Mutating a minibinder against a rhodanese domain-containing protein

The target is a rhodanese domain-containing protein from Arcobacteraceae.

Target sequence: MKWLLFLLLSTSIFLNASDVKSLNATKINKYLSLNGIVVDIRSKQTQEKTGVIPESYKLPLVKEDEKSLKIWKFKLLKILKSAKRSFLLVDEDGTNSKKLAQRLKKDGFIQAIYLKGGFDNWKNNTK

Starting binder sequence: SKEEFRKEIIEGLLIIIELVKNKNPQDLKFAREILKDLKEEVKEEDENEEEEDEVSKSLRKMIYRAAKVIKAKSKEEIRKEINKLLALIES

Predicted structure:
């Protein structure tokens, strides 16, 4: 592999690192009333312990190796049925869901957004 | 089981149909990626069998037709190839 190709790919990654939009937890009910899709990526155990935001699709992503992500993306596409369909990613605190949204947007899921502060922030705001 | 395997392949084929019907470049790219994965899964299943069975023959016909759906260039060709694929799935 030529070193020049590697440098170009690295530069492209930095230049194409996209800002993904977040949704504030206070906007969840409006989002759902407009038929918004919510995807909870936390472990099955965590989802069982805490519950999920109402109407969420449960789609855990435990490992982010390429094989696991490929299977996960296929399941996501069965839910979305199009690259144009928007969806909200939810993890514990927003950090992993932000990273995943950035990766998915780069991979062609152009309408990926994430819940600011994750499930934990949403739960605290609804007590 | 062979029934569960068949169902998984058909789920992928149905998603390919939906993506092609959306008529946009990114969904068509996703359809091609899914087809590639389905071809590999069926190939791997066939390599574990001494004799080809009717399920494997049926799935390969479906995959061949799905490739035609993806390659079709006109709206009429797409519709025609989708109908042929759906007929295979429902048979």
């Amino acid at each position: 592999m030529k070193w020049l190709l590697f440098l170009l790919l690295s530069t492209s990654i930095f230049l194409n690192a996209s800002d993904v939009k977040s949704l504030n937890a206070t906007k969840i009910n409006k989002y759902l009333s407009l038929n918004g899709i919510v995807v909870d990526i936390r472990s099955k155990q965590t989802q069982e312990k805490t519950g999920v935001i109402p109407e969420s699709y449960k789609l855990p992503l435990v490992k982010e190796d390429e094989k696991s992500l490929k299977i996960w993306k296929f399941k996501l596409l069965k839910i979305l049925k199009s690259a144009k369909r928007s969806f909200l990613l939810v993890d514990e605190d927003g950090t992993n869901s932000k990273k995943l949204a950035q990766r998915l947007k780069k991979d062609g899921f152009i309408q990926a957004i994430y819940l600011k502060g994750g499930f934990d922030n949403w739960k605290n705001n609804t007590k | 089981s062979k029934e569960e395997f068949r169902k998984e392949i058909i789920e992928g084929l149905l998603i390919i149909i939906e993506l092609v019907k959306n008529k946009n470049p990114q969904d068509l790219k996703f359809a091609r990626e899914i087809l590639k994965d389905l071809k590999e899964e069926v190939k791997e299943e066939d390599e574990n069998e001494e004799e080809e069975d009717e399920v494997s023959k049926s799935l390969r016909k479906m995959i061949y037709r799905a490739a035609k759906v993806i390659k079709a260039k006109s709206k009429e060709e797409i519709r025609k190839e989708i109908n042929k694929l759906l007929a295979l799935i429902e048979s």

All structures and binding effects described here are computed, not measured.

1. Should the binder mutation D27G go into the affinity-maturation round? No; it is predicted to undermine binding severely. In the starting design, the first incumbent, D27 on helix 2 rests against target S82 and hydrogen-bonds to it and to the A83 backbone. Glycine has no side chain to do this, which may be why no reliable binding pose emerges.

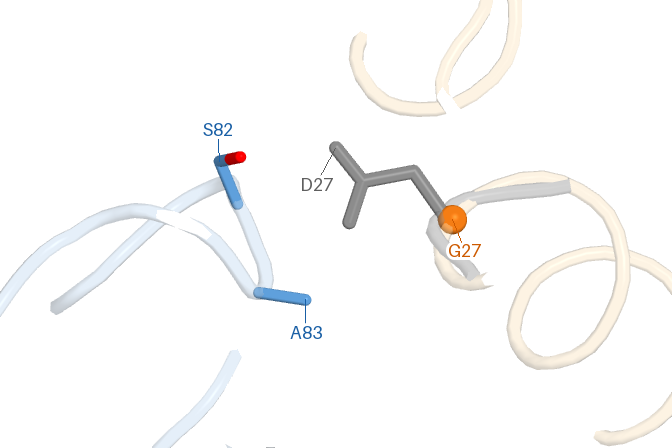
D27G overlaid on the incumbent's pose, with the old side chain gray, the new residue orange and target S82 and A83 blue. Dashes in these pictures mark polar contacts in a single prediction; the text follows the consensus of the predictions, so the two can differ.

2. Does I15E reduce predicted binding? Yes, greatly. I15, on binder helix 1, lies against target K78, and the variant cannot be placed with confidence. Although glutamate could pair with lysine, this spot probably suits a nonpolar group touching the lysine's hydrocarbon stem.

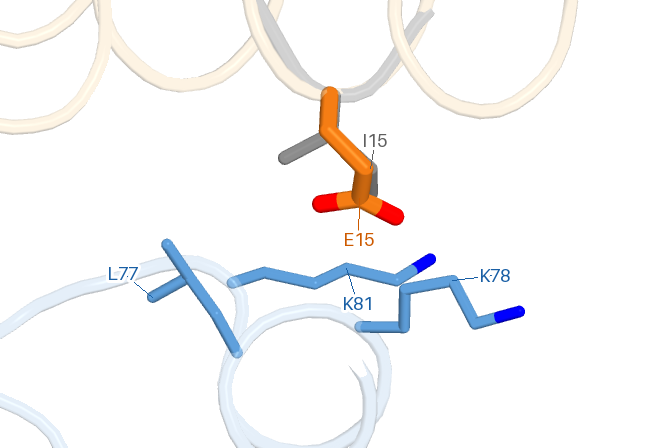
I15E on the incumbent's pose, with target L77, K78 and K81.

3. What is the predicted effect of E11M/I15V/N22V/I34L on binding? Negative, and strongly so. In the incumbent, E11 forms a salt bridge with target K78, I15 touches that lysine, N22 hydrogen-bonds to the target's K81 backbone, and I34 meets target F74. The variant has no dependable pose, and no single mutation can be blamed.

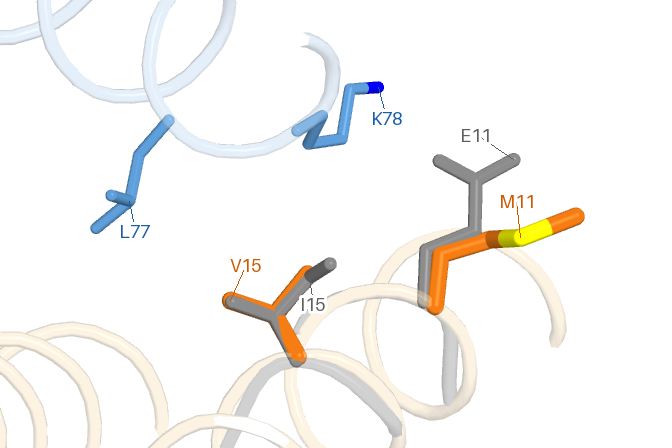
E11M/I15V on the incumbent's pose, with target L77 and K78.

4. Which direction does modelled binding move with E11W? Sharply downward. Tryptophan cannot reproduce the salt bridge from binder helix 1 to target K78, and no convincing complex forms. Lost charge, added bulk or both may be responsible.

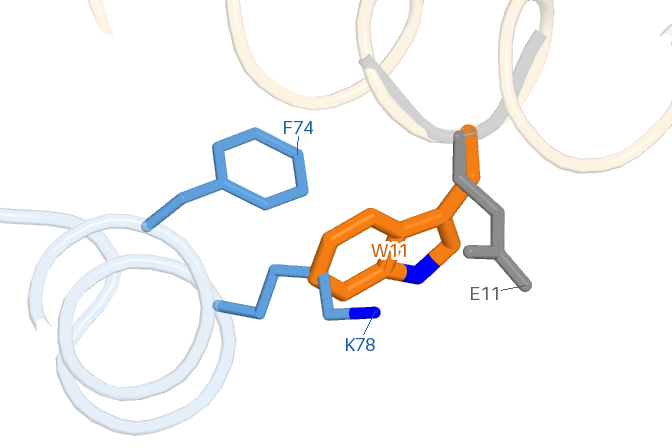
E11W on the incumbent's pose, with target F74 and K78.

5. Q26N: keep or toss? Toss; predicted binding worsens. Q26, on binder helix 2, sits against target A83 and G108, whereas asparagine only grazes G108 and I110, and the binder shifts. One carbon shorter, the side chain may lack the reach to pack well.

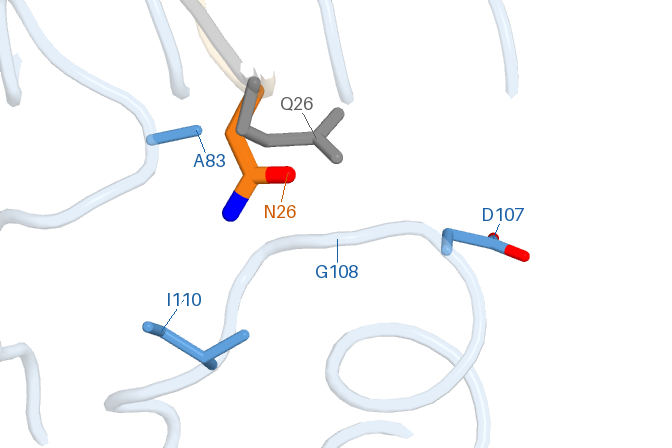
Q26N with target A83, D107, G108 and I110.

6. Is the I34M variant expected to bind worse? Yes, worse. Methionine keeps this helix 2 position against target F74, but the pose changes and binder D37 also meets the ring. The contacts do not readily explain the decline, though a flexible side chain may hold the interface less firmly than branched isoleucine.

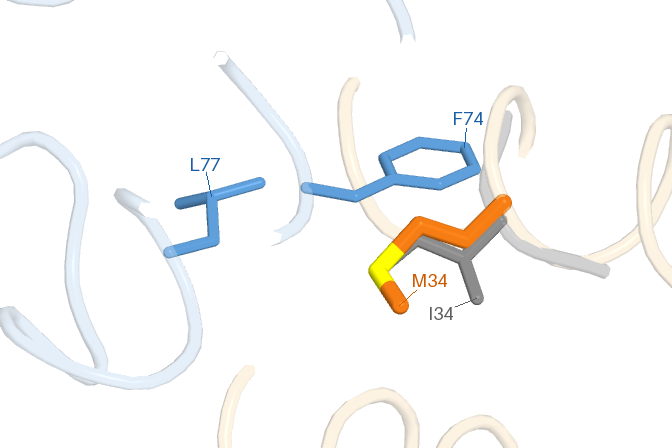
I34M with target F74 and L77.

7. Does D27E belong in the affinity-maturation round? No; computed binding falls steeply. Glutamate keeps the charge but adds a carbon, and the variant finds no trustworthy pose. The hydrogen bonds to target S82 and the A83 backbone seem to require aspartate's shorter reach.

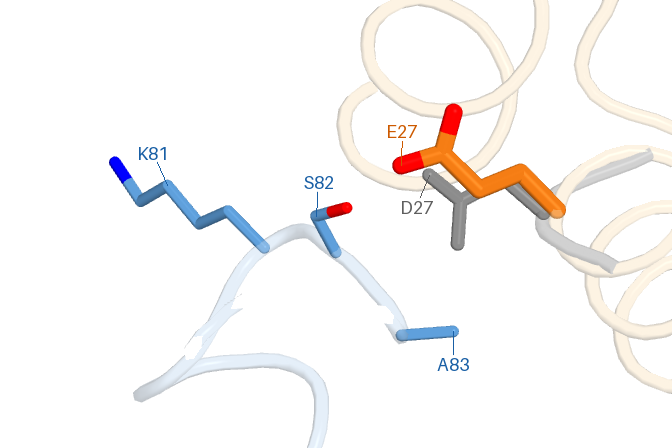
D27E on the incumbent's pose, with target K81, S82 and A83.

8. Does F30R reduce modelled binding? Yes, by a wide margin. From binder helix 2, F30 nestles among target L77, A83, G108 and F109. With arginine, the binder's placement becomes uncertain, plausibly because burying a charge in this largely nonpolar patch is costly.

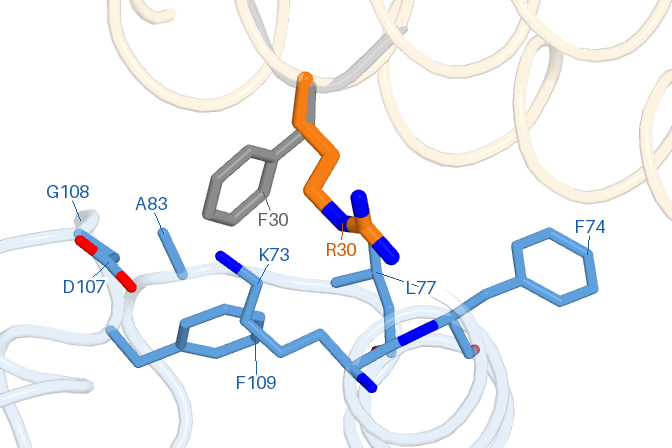
F30R on the incumbent's pose, with target residues including L77, A83, G108 and F109.

9. How does I15V affect predicted binding? Positively. Valine retains the contact with target K78 and adds one with F74, so a slightly smaller nonpolar side chain may let helix 1 settle more snugly. This variant becomes the incumbent, showing that a failed combination such as variant 3 can hide a useful mutation.

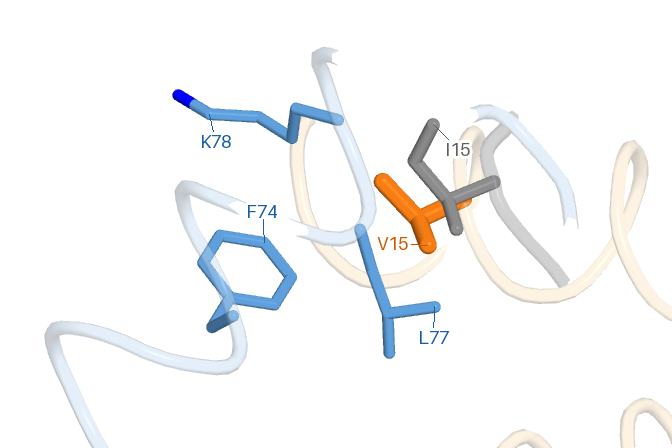
I15V with target F74, L77 and K78.

10. Which way does computed binding move with D27Q? Far downward. Glutamine gives up the hydrogen bonds to target S82 and A83 for one to the G108 backbone, and the binder moves. Binder V15 trades target K78 for L77 and binder E18 reaches target K81 and S82, while binder N22 and N24 lose their holds on K81 and K84. The new contacts apparently cannot replace the old.

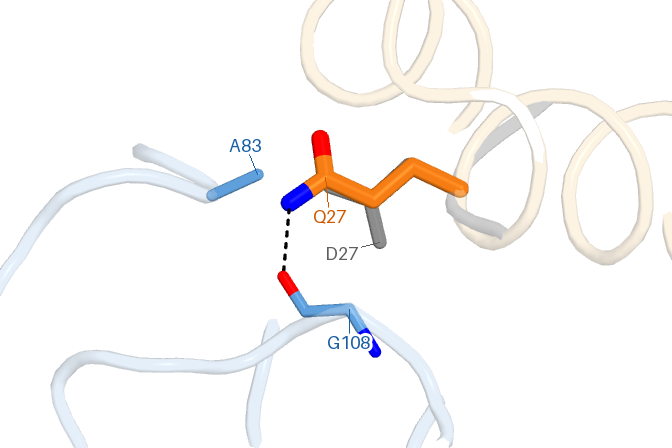
D27Q with target A83 and G108, the old binder overlaid on the new pose.

11. E11D/L19E/D27Q/F30K: keep or toss? Toss; predicted binding is much worse. The mutations shorten the partner of target K78, put a charge where binder L19 brushes target L77, lengthen the partner of target S82 and replace the binder's F30 ring with lysine. No reliable pose results. D27Q is very damaging alone, so the others' share is unclear.

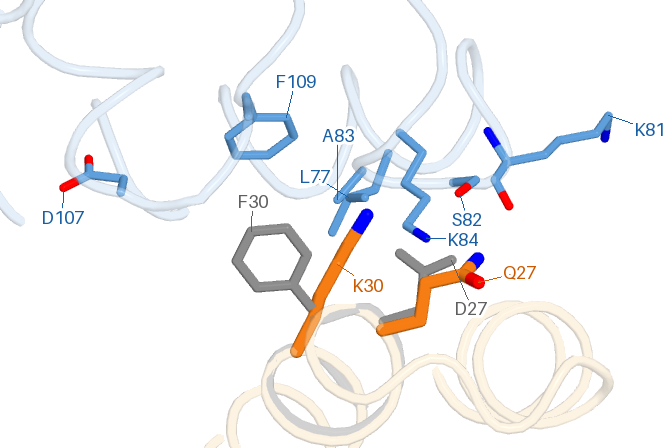
D27Q/F30K on the incumbent's pose, with target residues including L77, S82, A83 and F109.

12. Is the E11L variant predicted to bind worse? Yes, far worse. Leucine removes the salt bridge to target K78, leaving no well-defined complex. Since both leucine and the much larger tryptophan fail here, lost charge is a likelier cause than bulk.

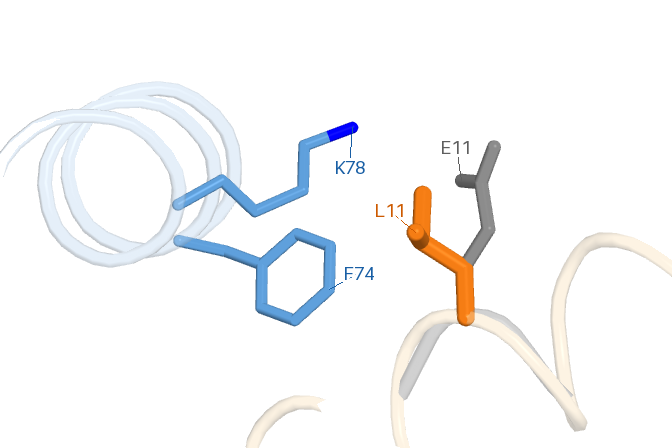
E11L on the incumbent's pose, with target F74 and K78.

13. Should Q26I go into the affinity-maturation round? Yes; it is predicted to boost binding. Where glutamine meets target A83 and G108, isoleucine lies against K84, G108 and I110. Its branched hydrocarbon probably fits this surface better than either amide does. Q26I joins I15V in the incumbent.

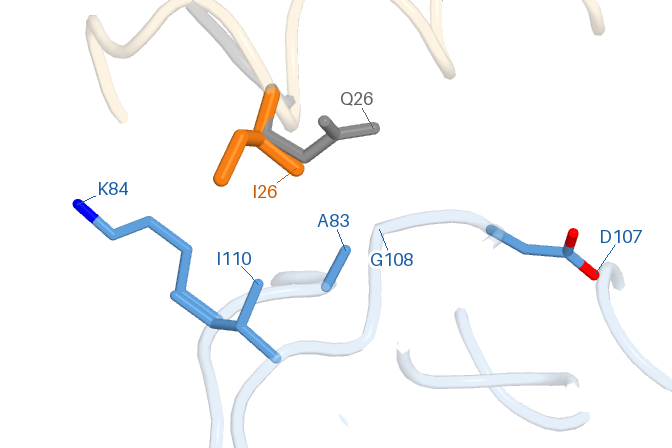
Q26I with target A83, K84, D107, G108 and I110.

14. Does D27N reduce computed binding? Yes, drastically. Asparagine still touches target S82 and hydrogen-bonds to it and to the A83 backbone, so the contacts do not explain the loss. Aspartate's negative charge may matter in a target loop that carries K81 and K84.

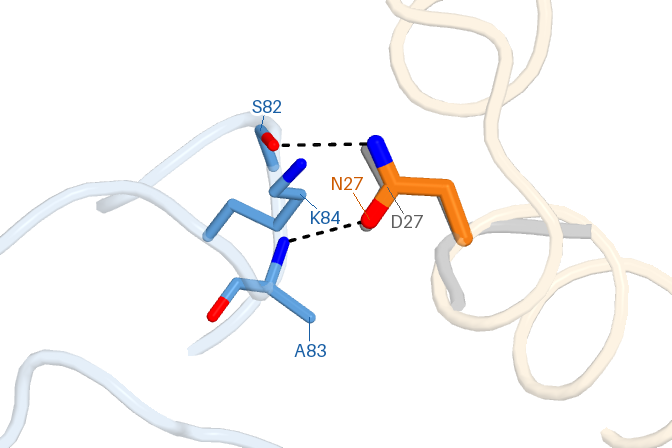
D27N with target S82, A83 and K84.

15. What is the effect of V15T on modelled binding? Negative. Threonine stays against target F74 but exchanges K78 for L77. It resembles valine in shape, with a hydroxyl replacing one methyl, so this result and I15E both suggest that the position prefers a nonpolar side chain.

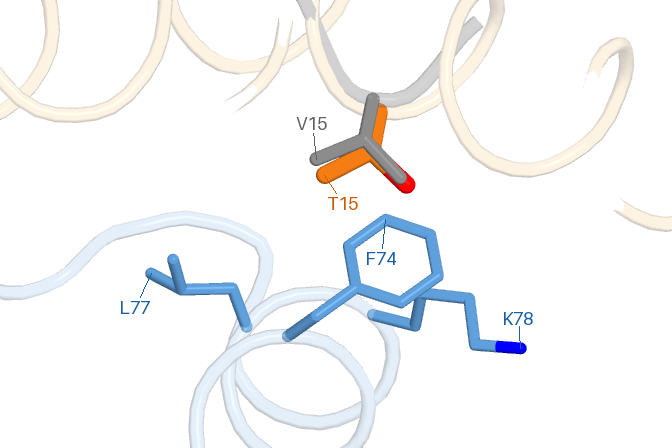
V15T with target F74, L77 and K78.

16. Which direction does predicted binding move with G12F/E18I/N24D/D37F? Upward. On binder helix 1, F12 and I18 press against target F74 and K81 respectively, which their predecessors only skim. In the binder's loop, D24 turns a packing contact with target K84 into a salt bridge. On helix 2, F37 gives up aspartate's salt bridge with target K70 and covers K67, I71 and F74. Elsewhere, binder E41 pairs with target K67, binder V15 moves from F74 to L77, and binder I26 loses K84. Broader nonpolar contact and new charge pairs may both help, but no mutation can be credited separately. All four enter the incumbent.

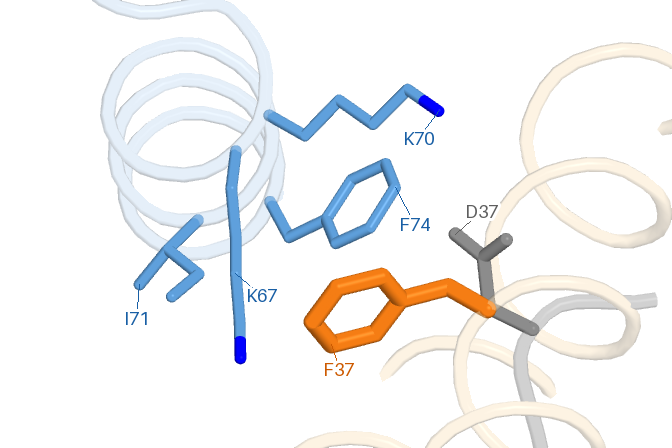
D37F with target K67, K70, I71 and F74.

17. I26E/I34L/F37L/E41R: keep or toss? Toss; modelled binding worsens greatly. Binder E26 makes only glancing contact around target G108. L34 and L37 both touch target F74, but L37 misses K67 and I71. R41 loses the salt bridge to target K67, which it may repel, and binder K29 loses a hydrogen bond to the target's D107 backbone. Any of these losses could contribute.

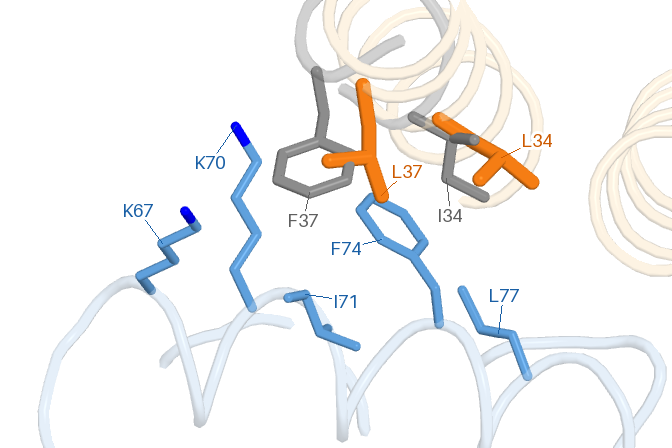
I34L/F37L with target K67, K70, I71, F74 and L77.

18. Is the F30W variant expected to bind worse? No, about equally. Tryptophan keeps the contacts with target L77, A83, D107 and F109 and adds K73 and F74, while binder K29 loses its bond to the D107 backbone. Gain and loss may cancel, and the incumbent retains F30.

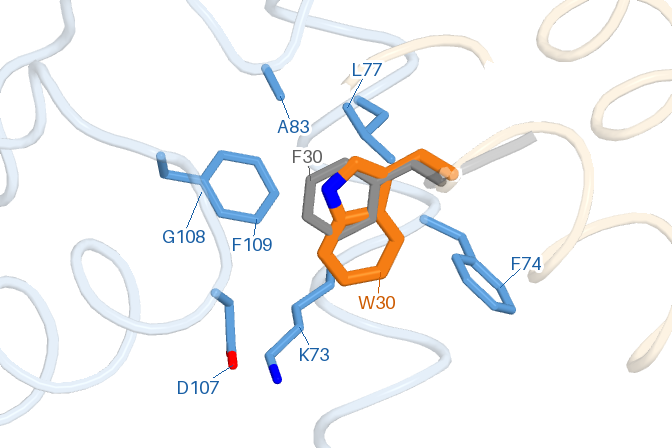
F30W with target residues including K73, F74, L77, D107 and F109.

19. Does D27L belong in the affinity-maturation round? No; it is predicted to weaken binding severely. Leucine branches like aspartate, but its side chain has no charge and cannot hydrogen-bond to target S82 or A83. That probably explains why the variant has no credible pose.

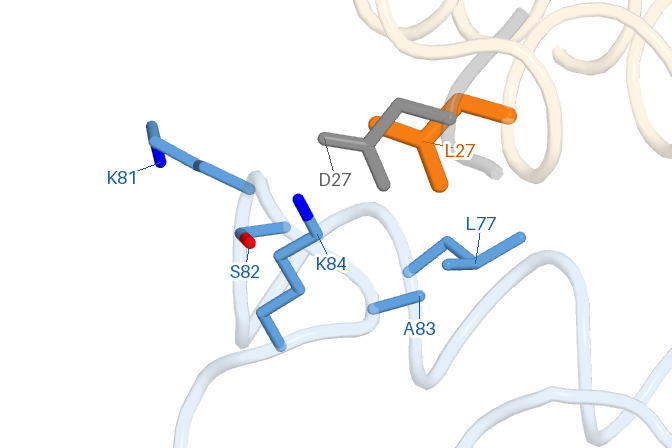
D27L on the incumbent's pose, with target L77, K81, S82, A83 and K84.

The best design overall is variant 16, which carries G12F/I15V/E18I/N24D/Q26I/D37F. Its interface is modelled with confidence, and it is predicted to bind far better than the starting design.

Final binder sequence: SKEEFRKEIIEFLLVIIILVKNKDPIDLKFAREILKFLKEEVKEEDENEEEEDEVSKSLRKMIYRAAKVIKAKSKEEIRKEINKLLALIES

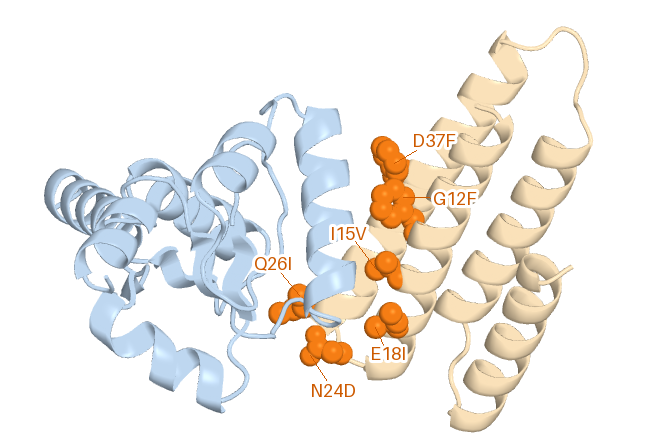
The final complex, with the target pale blue, the binder pale orange and side chains that differ from the start as orange spheres.

The predictions favor a binder with aspartate at position 27, hydrogen-bonded to target S82 and the A83 backbone. Both length and charge seem to count, since glycine, glutamate, glutamine, asparagine and leucine all fare far worse. They also favor an aromatic ring at binder position 30, against target L77, A83 and F109. Phenylalanine and tryptophan serve about equally, while arginine is best avoided.

Around these anchors, the predictions favor nonpolar binder side chains: valine at 15 against target L77 and K78, isoleucine at 26 against G108, and isoleucine over methionine at 34 against F74. Polar replacements at 15 and asparagine at 26 are disfavored. Binder F12, I18, D24 and F37 are supported as a group, adding packing from target K67 to K81 and a salt bridge to K84.

Acidic residues near the target's lysines also appear to suit it. Binder E41 pairs with target K67, and E11 is worth keeping because nonpolar replacements sharply lower predicted binding, although its salt bridge to target K78 is not among the final contacts. Binder L19 on target L77, and hydrogen bonds from binder N22 and K29 to the target backbone at K81 and D107, complete the modelled interface, though none of these three positions is tested alone.